Researcher: The target is bL9, a protein of the large ribosomal subunit of Campylobacter concisus. The binder is a 67-residue minibinder.

Target sequence: MKVLLIKDVKGLGKAGEIKEVKDGYGNNFLIGKGFAKAATPDVLRQYEAAQKRKAEELKYEIANLEKLKEELAKVTVVVKKTLGANGSLFGSVSKEEIAAELEKTHHLVVEKKAIDLDTHLKAVGLYDVSIKLGHSINATLKVDVQGE

Starting design: MRRRRRELLRRRRRVLRQRRGVRAEYFEQVRSGAGDEFTRAQFEFAMKMFDEDLAEIDAELAAVDAQ

Predicted starting complex, target first:
């Protein structure tokens, strides 16, 4: 019999996979314990429709992230910080500050967790900051740290 | 309490019947040489899950009988 796994099953497969199994194992264990559903024509049609919707949603999500990457490449975020006695910043620039200025000034929303600050921005200057948008899409944002 | 005990015993019989069915099918497949659709790993995992269910039911029965 064919079954749709709704949970991972050790030695068989992962949730969302369709597997051919013996009828007793399928009925008594997989379905009986709630690890799977019978792969009936109705269940298979619903599964295929759900997979198609998921694929379309993923395609749409990727297209939106690539558009956001293009918009992020067009802007420069200005962050003003107080200078210390030696010309360095009084404190470093944070992910929160970059995200806030990006939304405030350019109306682009990026979660602070996506901002990859490999080095602390402790001096005035123009920096390229990487933003990890997901799905292996990385944007580069110009951040202009200015003294005030 | 007495309804709960009967319900637990009914569940226990169901789990034992399901376990017996899976076990019988596995060994029939092995004996007949009908292929690898039902692997030893699948069988052992199913037996573990049934045995854990039985242990849980027996613990609940002990708790009910102690009341």
């Amino acid at each position: 019999m064919k079954v749709l796994l709704i949970k991972d099953v050790k030695g068989l497969g992962k949730a969302g996979e369709i597997k051919e199994v013996k009828d007793g194992y399928g009925n008594n264990f997989l379905i009986g314990k709630g690890f799977a559903k019978a792969a009936t024509p109705d269940v298979l049609r619903q599964y295929e429709a759900a997979q198609k919707r998921k694929a379309e949603e993923l395609k749409y999500e990727i297209a939106n992230l690539e558009k956001l990457k293009e918009e992020l490449a067009k802007v420069t975020v200005v962050v003003k910080k107080t200078l210390g006695a030696n010309g360095s910043l009084f404190g470093s620039v944070s992910k929160e500050e970059i995200a806030a200025e990006l939304e405030k000034t350019h109306h682009l929303v990026v979660e602070k967790k996506a901002i990859d600050l490999d080095t602390h921005l402790k001096a005035v200057g123009l920096y390229d900051v990487s933003i990890k948008l997901g799905h292996s899409i990385n944007a580069t944002l110009k951040v202009d740290v200015q003294g005030e | 309490m007495r309804r709960r005990r009967r319900e637990l015993l009914r569940r226990r019989r169901r789990v034992l019947r399901q376990r017996r069915g899976v076990r019988a099918e596995y060994f029939e497949q092995v004996r007949s040489g009908a292929g690898d659709e039902f692997t030893r790993a699948q069988f052992e995992f199913a037996m573990k899950m049934f045995d854990e269910d039985l242990a849980e039911i027996d613990a609940e029965l002990a708790a009910v009988d102690a009341q």

Where do they meet?

Modeller: The binder's two helices lie against a target patch made of helical residues Asp23, Gly24, Tyr25, Asn28, Phe29, Gly32 and Lys33, and loop residues Val9, Lys10, Gly11, Leu12, Lys22 and Phe35. All structures and binding effects here are computed, not measured. Each trial is compared with the working design, the best one so far.

Researcher: The first trial is D53A. Binder Asp53, in helix 2, forms a salt bridge with target Lys33. Does predicted binding rise?

Modeller: No, it falls, and the variant cannot be placed reliably on the target. Alanine has no charge to pair with the lysine, which probably explains the loss.

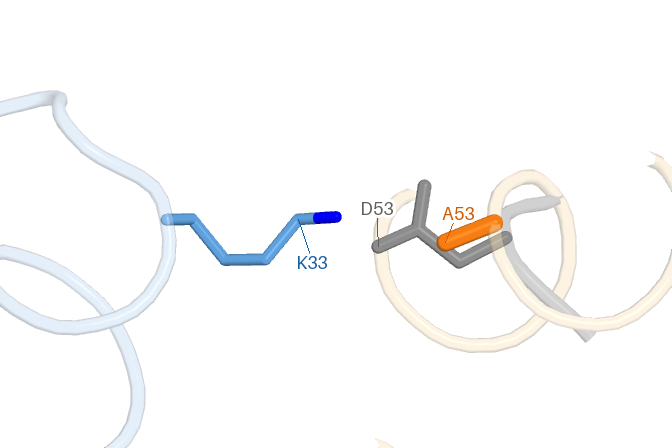
D53A beside target Lys33, with the old side chain gray, the new one orange and target residues blue. In every panel, a dashed line is a polar contact in that particular model; the description keeps to bonds found in a majority of the models.

Researcher: Binder Gln42, in helix 2, hydrogen-bonds to the backbone of target Gly11 and rests on Tyr25. What's the verdict on Q42H?

Modeller: Unfavorable: much weaker predicted binding, with no dependable pose. A rigid histidine ring may be unable to fit where the slender, flexible glutamine does.

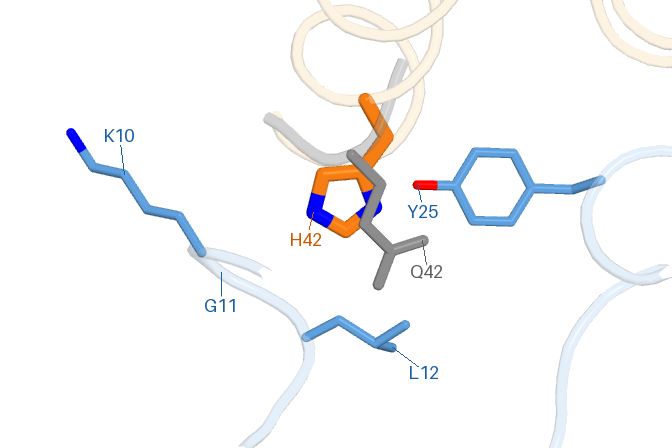
Q42H with target Lys10, Gly11, Leu12 and Tyr25.

Researcher: Binder Met49, in helix 2, lies against target Phe29 and Lys33. Is binding lost with M49V?

Modeller: No, the prediction shows a gain, and this becomes the working design. Valine keeps Phe29 and trades Lys33 for Phe35. A compact hydrophobic side chain seems to suit those aromatic rings, and it has less flexibility to give up on binding.

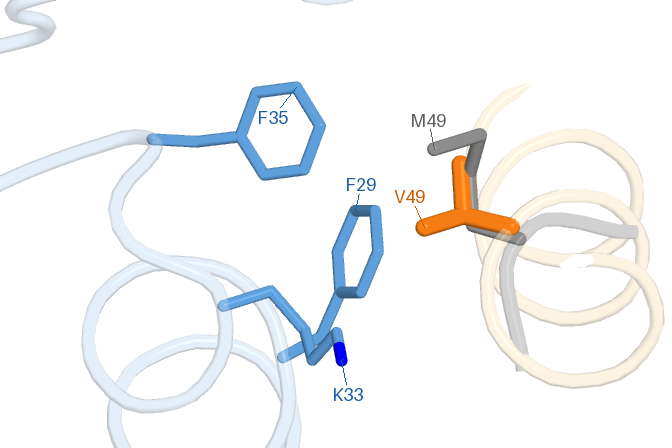
M49V with target Phe29, Lys33 and Phe35.

Researcher: In binder helix 2, Phe38 contacts target Lys22 and Tyr25, Ala41 grazes Lys10 and Gly11, and Phe50 sits on Phe29 and Lys33. Is the binder improved by F38Y, A41Q and F50L?

Modeller: It appears not; predicted binding worsens sharply and the pose is uncertain. Added polar groups or the lost ring at position 50 could be responsible, but these effects cannot be separated.

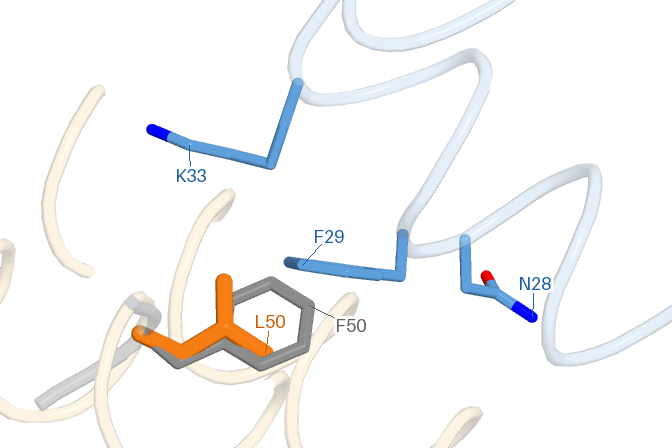
F50L with target Asn28, Phe29 and Lys33.

Researcher: Binder Glu25, in helix 1, touches target Lys22 and Gly24 and hydrogen-bonds to the backbone of Gly24 and Tyr25. Binder Glu37, in helix 2, forms a salt bridge with Lys22. Does binding rise after E25K and E37Q?

Modeller: No, it is predicted to fall steeply, and no convincing pose emerges. Removing both acids and adding a positive charge near target Lys22 is probably unfavorable. Lysine also cannot accept hydrogen bonds from backbone NH groups.

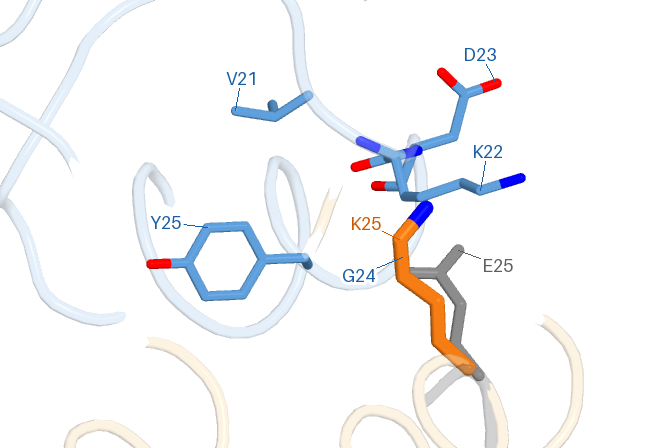
E25K, with the variant laid onto the earlier design's pose, beside target Lys22, Gly24 and Tyr25.

Researcher: What's the verdict on Q18R, E25I and F50M? Binder Gln18, in helix 1, touches target Asn28, Glu25 holds the Gly24 and Tyr25 backbone, and Phe50 covers Phe29 and Lys33.

Modeller: Unfavorable: far weaker predicted binding, without a trustworthy pose. Isoleucine cannot make glutamate's hydrogen bonds, though the other substitutions may also contribute.

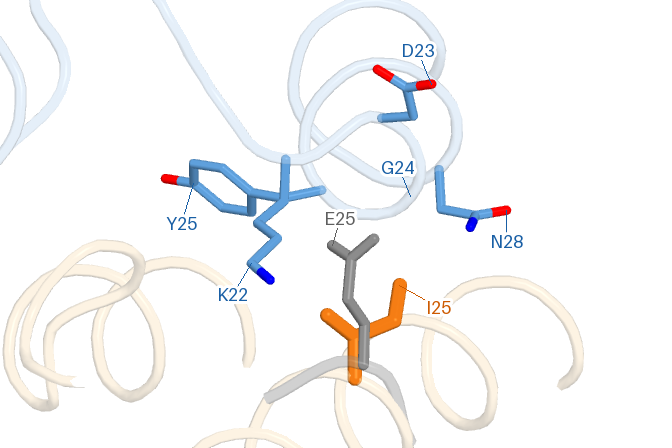
E25I with target Lys22, Asp23, Gly24, Tyr25 and Asn28.

Researcher: Q18T and E37D shorten the binder side chains that meet target Asn28 and Lys22, respectively. Is binding lost?

Modeller: Yes, predicted binding declines. Both still touch their partners, but Asp37 makes no salt bridge, perhaps for lack of reach. Binder Val22 also loses target Tyr25 and Asn28, so helix 1 may sit differently.

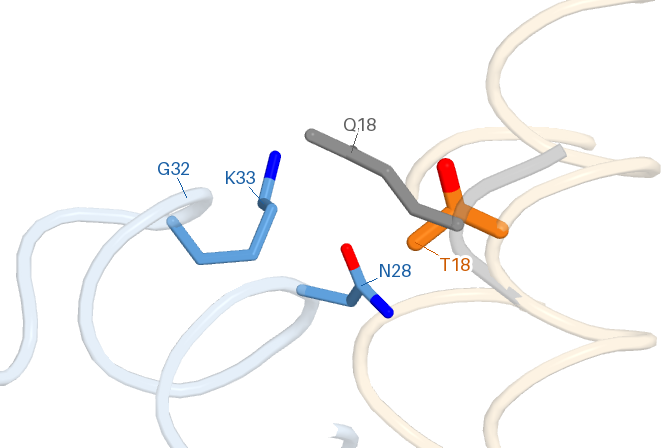
Q18T with target Asn28, Gly32 and Lys33.

Researcher: Is the binder improved by E25Y alone, replacing the glutamate bonded to the backbone of target Gly24 and Tyr25?

Modeller: It appears not; computed binding is much worse and the placement is unreliable. This single substitution shows that the position matters in itself. A bulky ring presumably cannot stand in for a carboxylate at the start of a target helix, where backbone NH groups need acceptors.

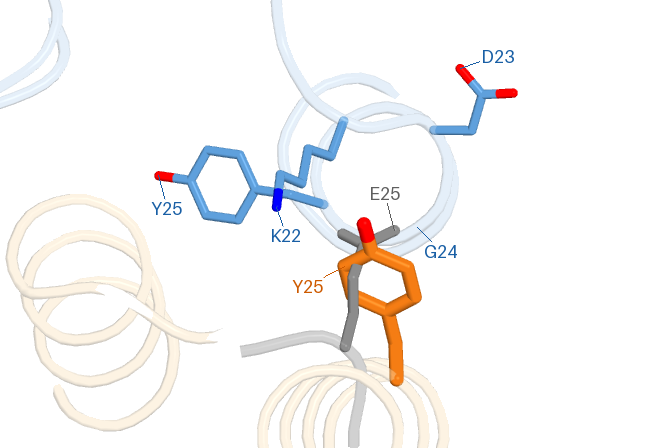
E25Y with target Lys22, Asp23, Gly24 and Tyr25.

Researcher: In the working design, Gln18 touches target Asn28, Gln42 lies on Leu12 and Tyr25, and Phe45, in helix 2, spans Val9, Lys10, Phe29 and Phe35. Does binding rise after Q18L, Q42F and F45V?

Modeller: No, it drops heavily in the prediction, with no clear pose. A ring at position 42 may crowd the site, as histidine might have, while valine at 45 may leave a gap. No one substitution can be blamed.

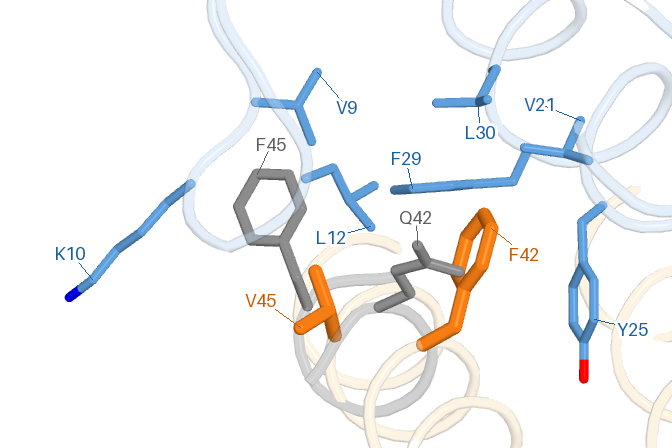
Q42F and F45V with target residues including Val9, Lys10, Leu12, Tyr25 and Phe29.

Researcher: Binder Gly21, in helix 1, only brushes target Asn28, and Phe45 lies across Val9, Lys10, Phe29 and Phe35. What's the verdict on G21V with F45Y?

Modeller: Favorable: stronger predicted binding, so both enter the working design. Binder Val21 now packs against Asn28, and Tyr45 keeps the old contacts except Phe35. Valine may fill empty space and stiffen the helix relative to glycine, but the credit belongs to the pair.

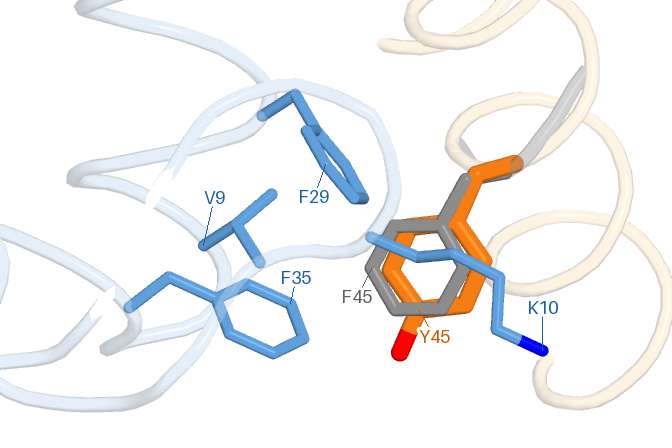
F45Y with target Val9, Lys10, Phe29 and Phe35.

Researcher: Is binding lost with E25K, F38Y and Y45F? Binder Glu25 bonds to the target backbone, Phe38 meets Lys22 and Tyr25, and Tyr45 covers Val9, Lys10 and Phe29.

Modeller: Yes, predicted binding declines greatly and the pose is in doubt. Phenylalanine at 45 served in earlier working designs, so the other substitutions are likelier causes, especially the charge reversal at 25.

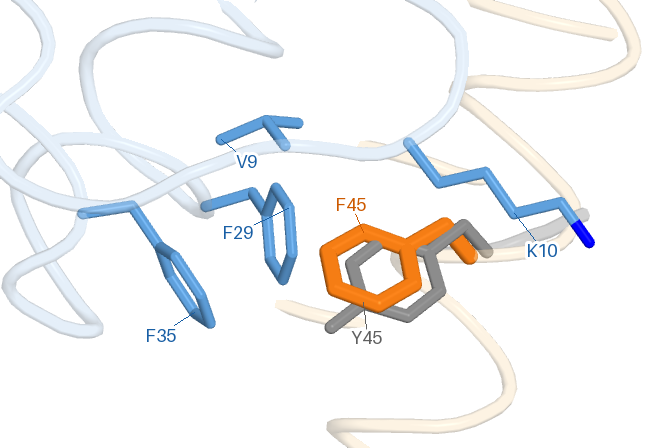
Y45F with target Val9, Lys10, Phe29 and Phe35.

Researcher: Is the binder improved by E25L and F50W? They replace the glutamate bonded to target Gly24 and Tyr25 and the ring on Phe29 and Lys33.

Modeller: It appears not; modelled binding worsens. Leu25 touches only Gly24, without hydrogen bonds. Trp50 keeps Phe29 but trades Lys33 for Asn28, which binder Gln18 stops touching. The larger ring apparently does not make up for the missing bonds, and may add to the harm.

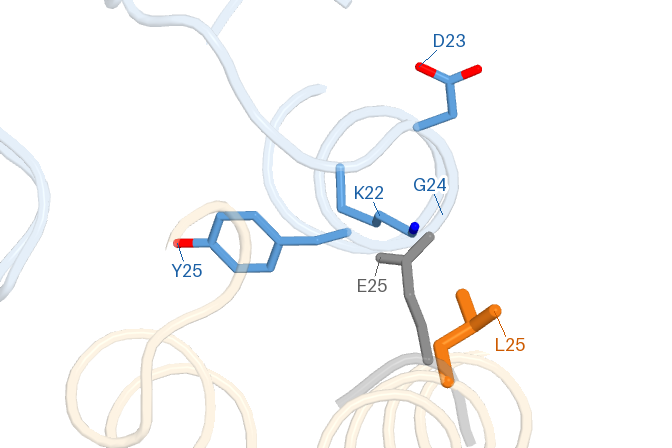
E25L with target Lys22, Asp23, Gly24 and Tyr25.

Researcher: Binder Val21 contacts target Asn28, Val22 contacts Tyr25 and Asn28, and Asp53 pairs with Lys33. Does binding rise after V21E, V22A and D53S?

Modeller: No, the predicted fall is large, and no pose is well supported. Losing the Asp53 charge fits the D53A result, and altering both valines may also loosen helix 1's packing.

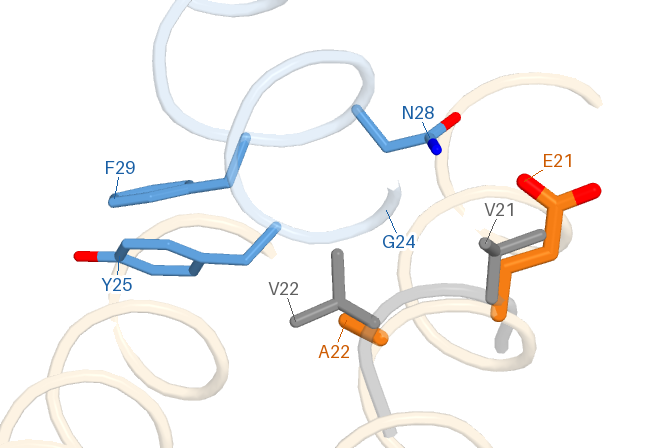
V22A and V21E, with the variant laid onto the earlier design's pose, beside target Gly24, Tyr25, Asn28 and Phe29.

Researcher: What's the verdict on E25D, E37Q and T39Q? Binder Glu25 bonds to target Gly24 and Tyr25, Glu37 pairs with Lys22, and Thr39, in helix 2, skims Gly11.

Modeller: Unfavorable: much weaker predicted binding. Asp25 retains only the Gly24 hydrogen bond, and neither new glutamine holds a steady contact. Binder Gln29 picks up Lys22, but Phe38 loses Lys22 and Tyr25. Aspartate seems too short to replace glutamate, and the lost salt bridge probably costs something too.

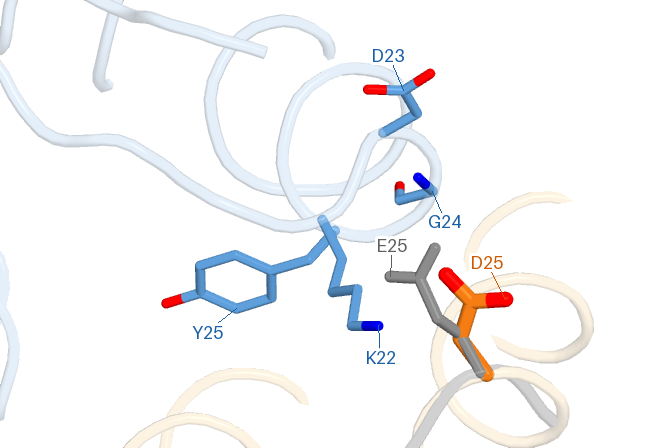
E25D with target Lys22, Asp23, Gly24 and Tyr25.

Researcher: Binder Gln18 touches target Asn28, Tyr45 covers Val9, Lys10 and Phe29, and Ala46 meets Phe29. Is binding lost with Q18N, Y45Q and A46T?

Modeller: Yes, a great deal in the prediction. Asn18 keeps Asn28 and Thr46 adds Tyr25, but Gln45 has no lasting contact. Binder Phe38 shifts from Lys22 and Tyr25 to Gly11, and Val22 loses Asn28. The missing aromatic ring is a plausible main cause, though it is not isolated.

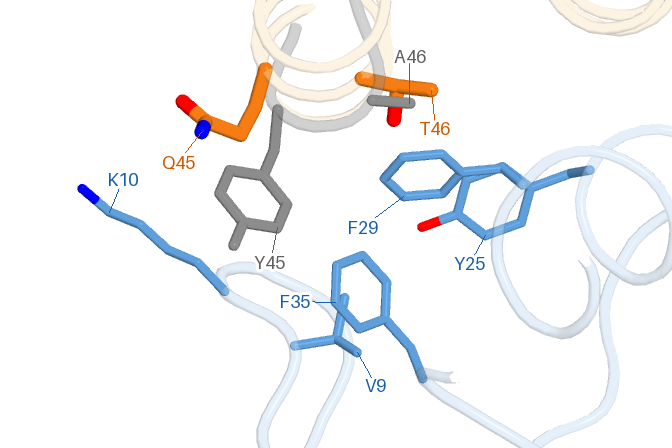
Y45Q and A46T with target Val9, Lys10, Tyr25, Phe29 and Phe35.

Researcher: Binder Ala34, in the loop between the helices, has no steady target contact. Phe38 lies on target Lys22 and Tyr25, and Ala41 grazes Lys10 and Gly11. Is the binder improved by A34E, F38E and A41V?

Modeller: It appears so in the prediction, and all three join the working design. Glu34 forms a salt bridge with Lys22, Val41 packs on Lys10 and Gly11, and Glu38 only skims Gly11. Binder Gln29 gains Lys22, and Gln42 regains its hydrogen bond to Gly11. Charge pairing and a closer fit to the target loop may together outweigh the lost ring.

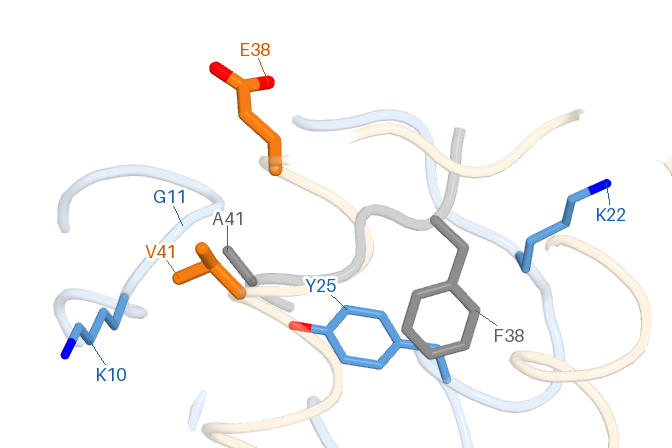
A41V and F38E with target Lys10, Gly11, Lys22 and Tyr25.

Researcher: Binder Val21 touches target Asn28, Val41 touches Lys10 and Gly11, and Gln42 bonds to Gly11 while resting on Leu12 and Tyr25. Does binding rise after V21A, V41A and Q42M?

Modeller: No, predicted binding falls. Ala21 keeps Asn28, but Ala41 loses steady contact. Met42 keeps Leu12 and Tyr25 and has a backbone hydrogen bond to Tyr25, yet loses Gly11. Binder Tyr45 also loses Phe35, which it touches in the working design. A looser hold on the target loop is the likely reason.

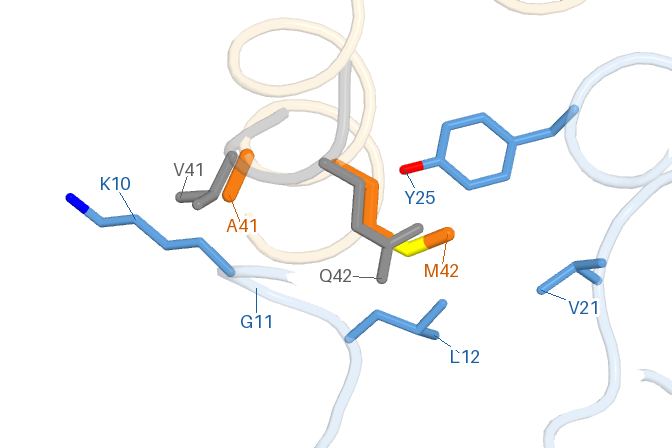
Q42M and V41A with target residues including Lys10, Gly11, Leu12 and Tyr25.

Researcher: Which design is best overall?

Modeller: The one carrying G21V, A34E, F38E, A41V, F45Y and M49V. Its predicted binding is far better than the starting design's, and its interface is modelled with confidence.

Final design: MRRRRRELLRRRRRVLRQRRVVRAEYFEQVRSGEGDEETRVQFEYAMKVFDEDLAEIDAELAAVDAQ

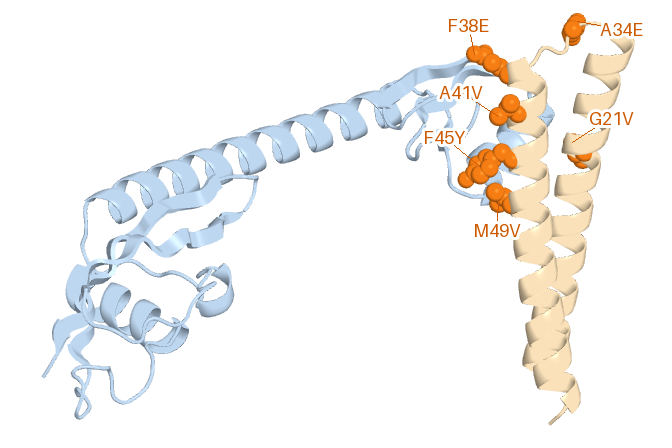
The whole final complex, with the target pale blue, the binder pale orange and side chains that differ from the start as orange spheres.

Researcher: What does this target want from a binder?

Modeller: The predictions favor a hydrophobic center with polar anchors around it. Binder Tyr45, Ala46, Val49 and Phe50 cover target Phe29 and its neighbors, with an aromatic ring preferred at 45 and a compact side chain at 49. Binder Gln18, Val21 and Val22 meet target Asn28, and Val41 fits against Lys10 and Gly11.

The favored anchors are binder Glu25 on the backbone of target Gly24 and Tyr25, Gln42 on the backbone of Gly11, and acids facing the lysines: Glu34 for Lys22 and Asp53 for Lys33. The predictions argue against replacing Glu25, even with aspartate, putting a ring at 42, removing the ring at 45 or neutralizing Asp53. The evidence is most direct at binder positions 25, 42, 49 and 53, where single substitutions isolate an effect; the other preferences rest on combined changes and modelled contacts.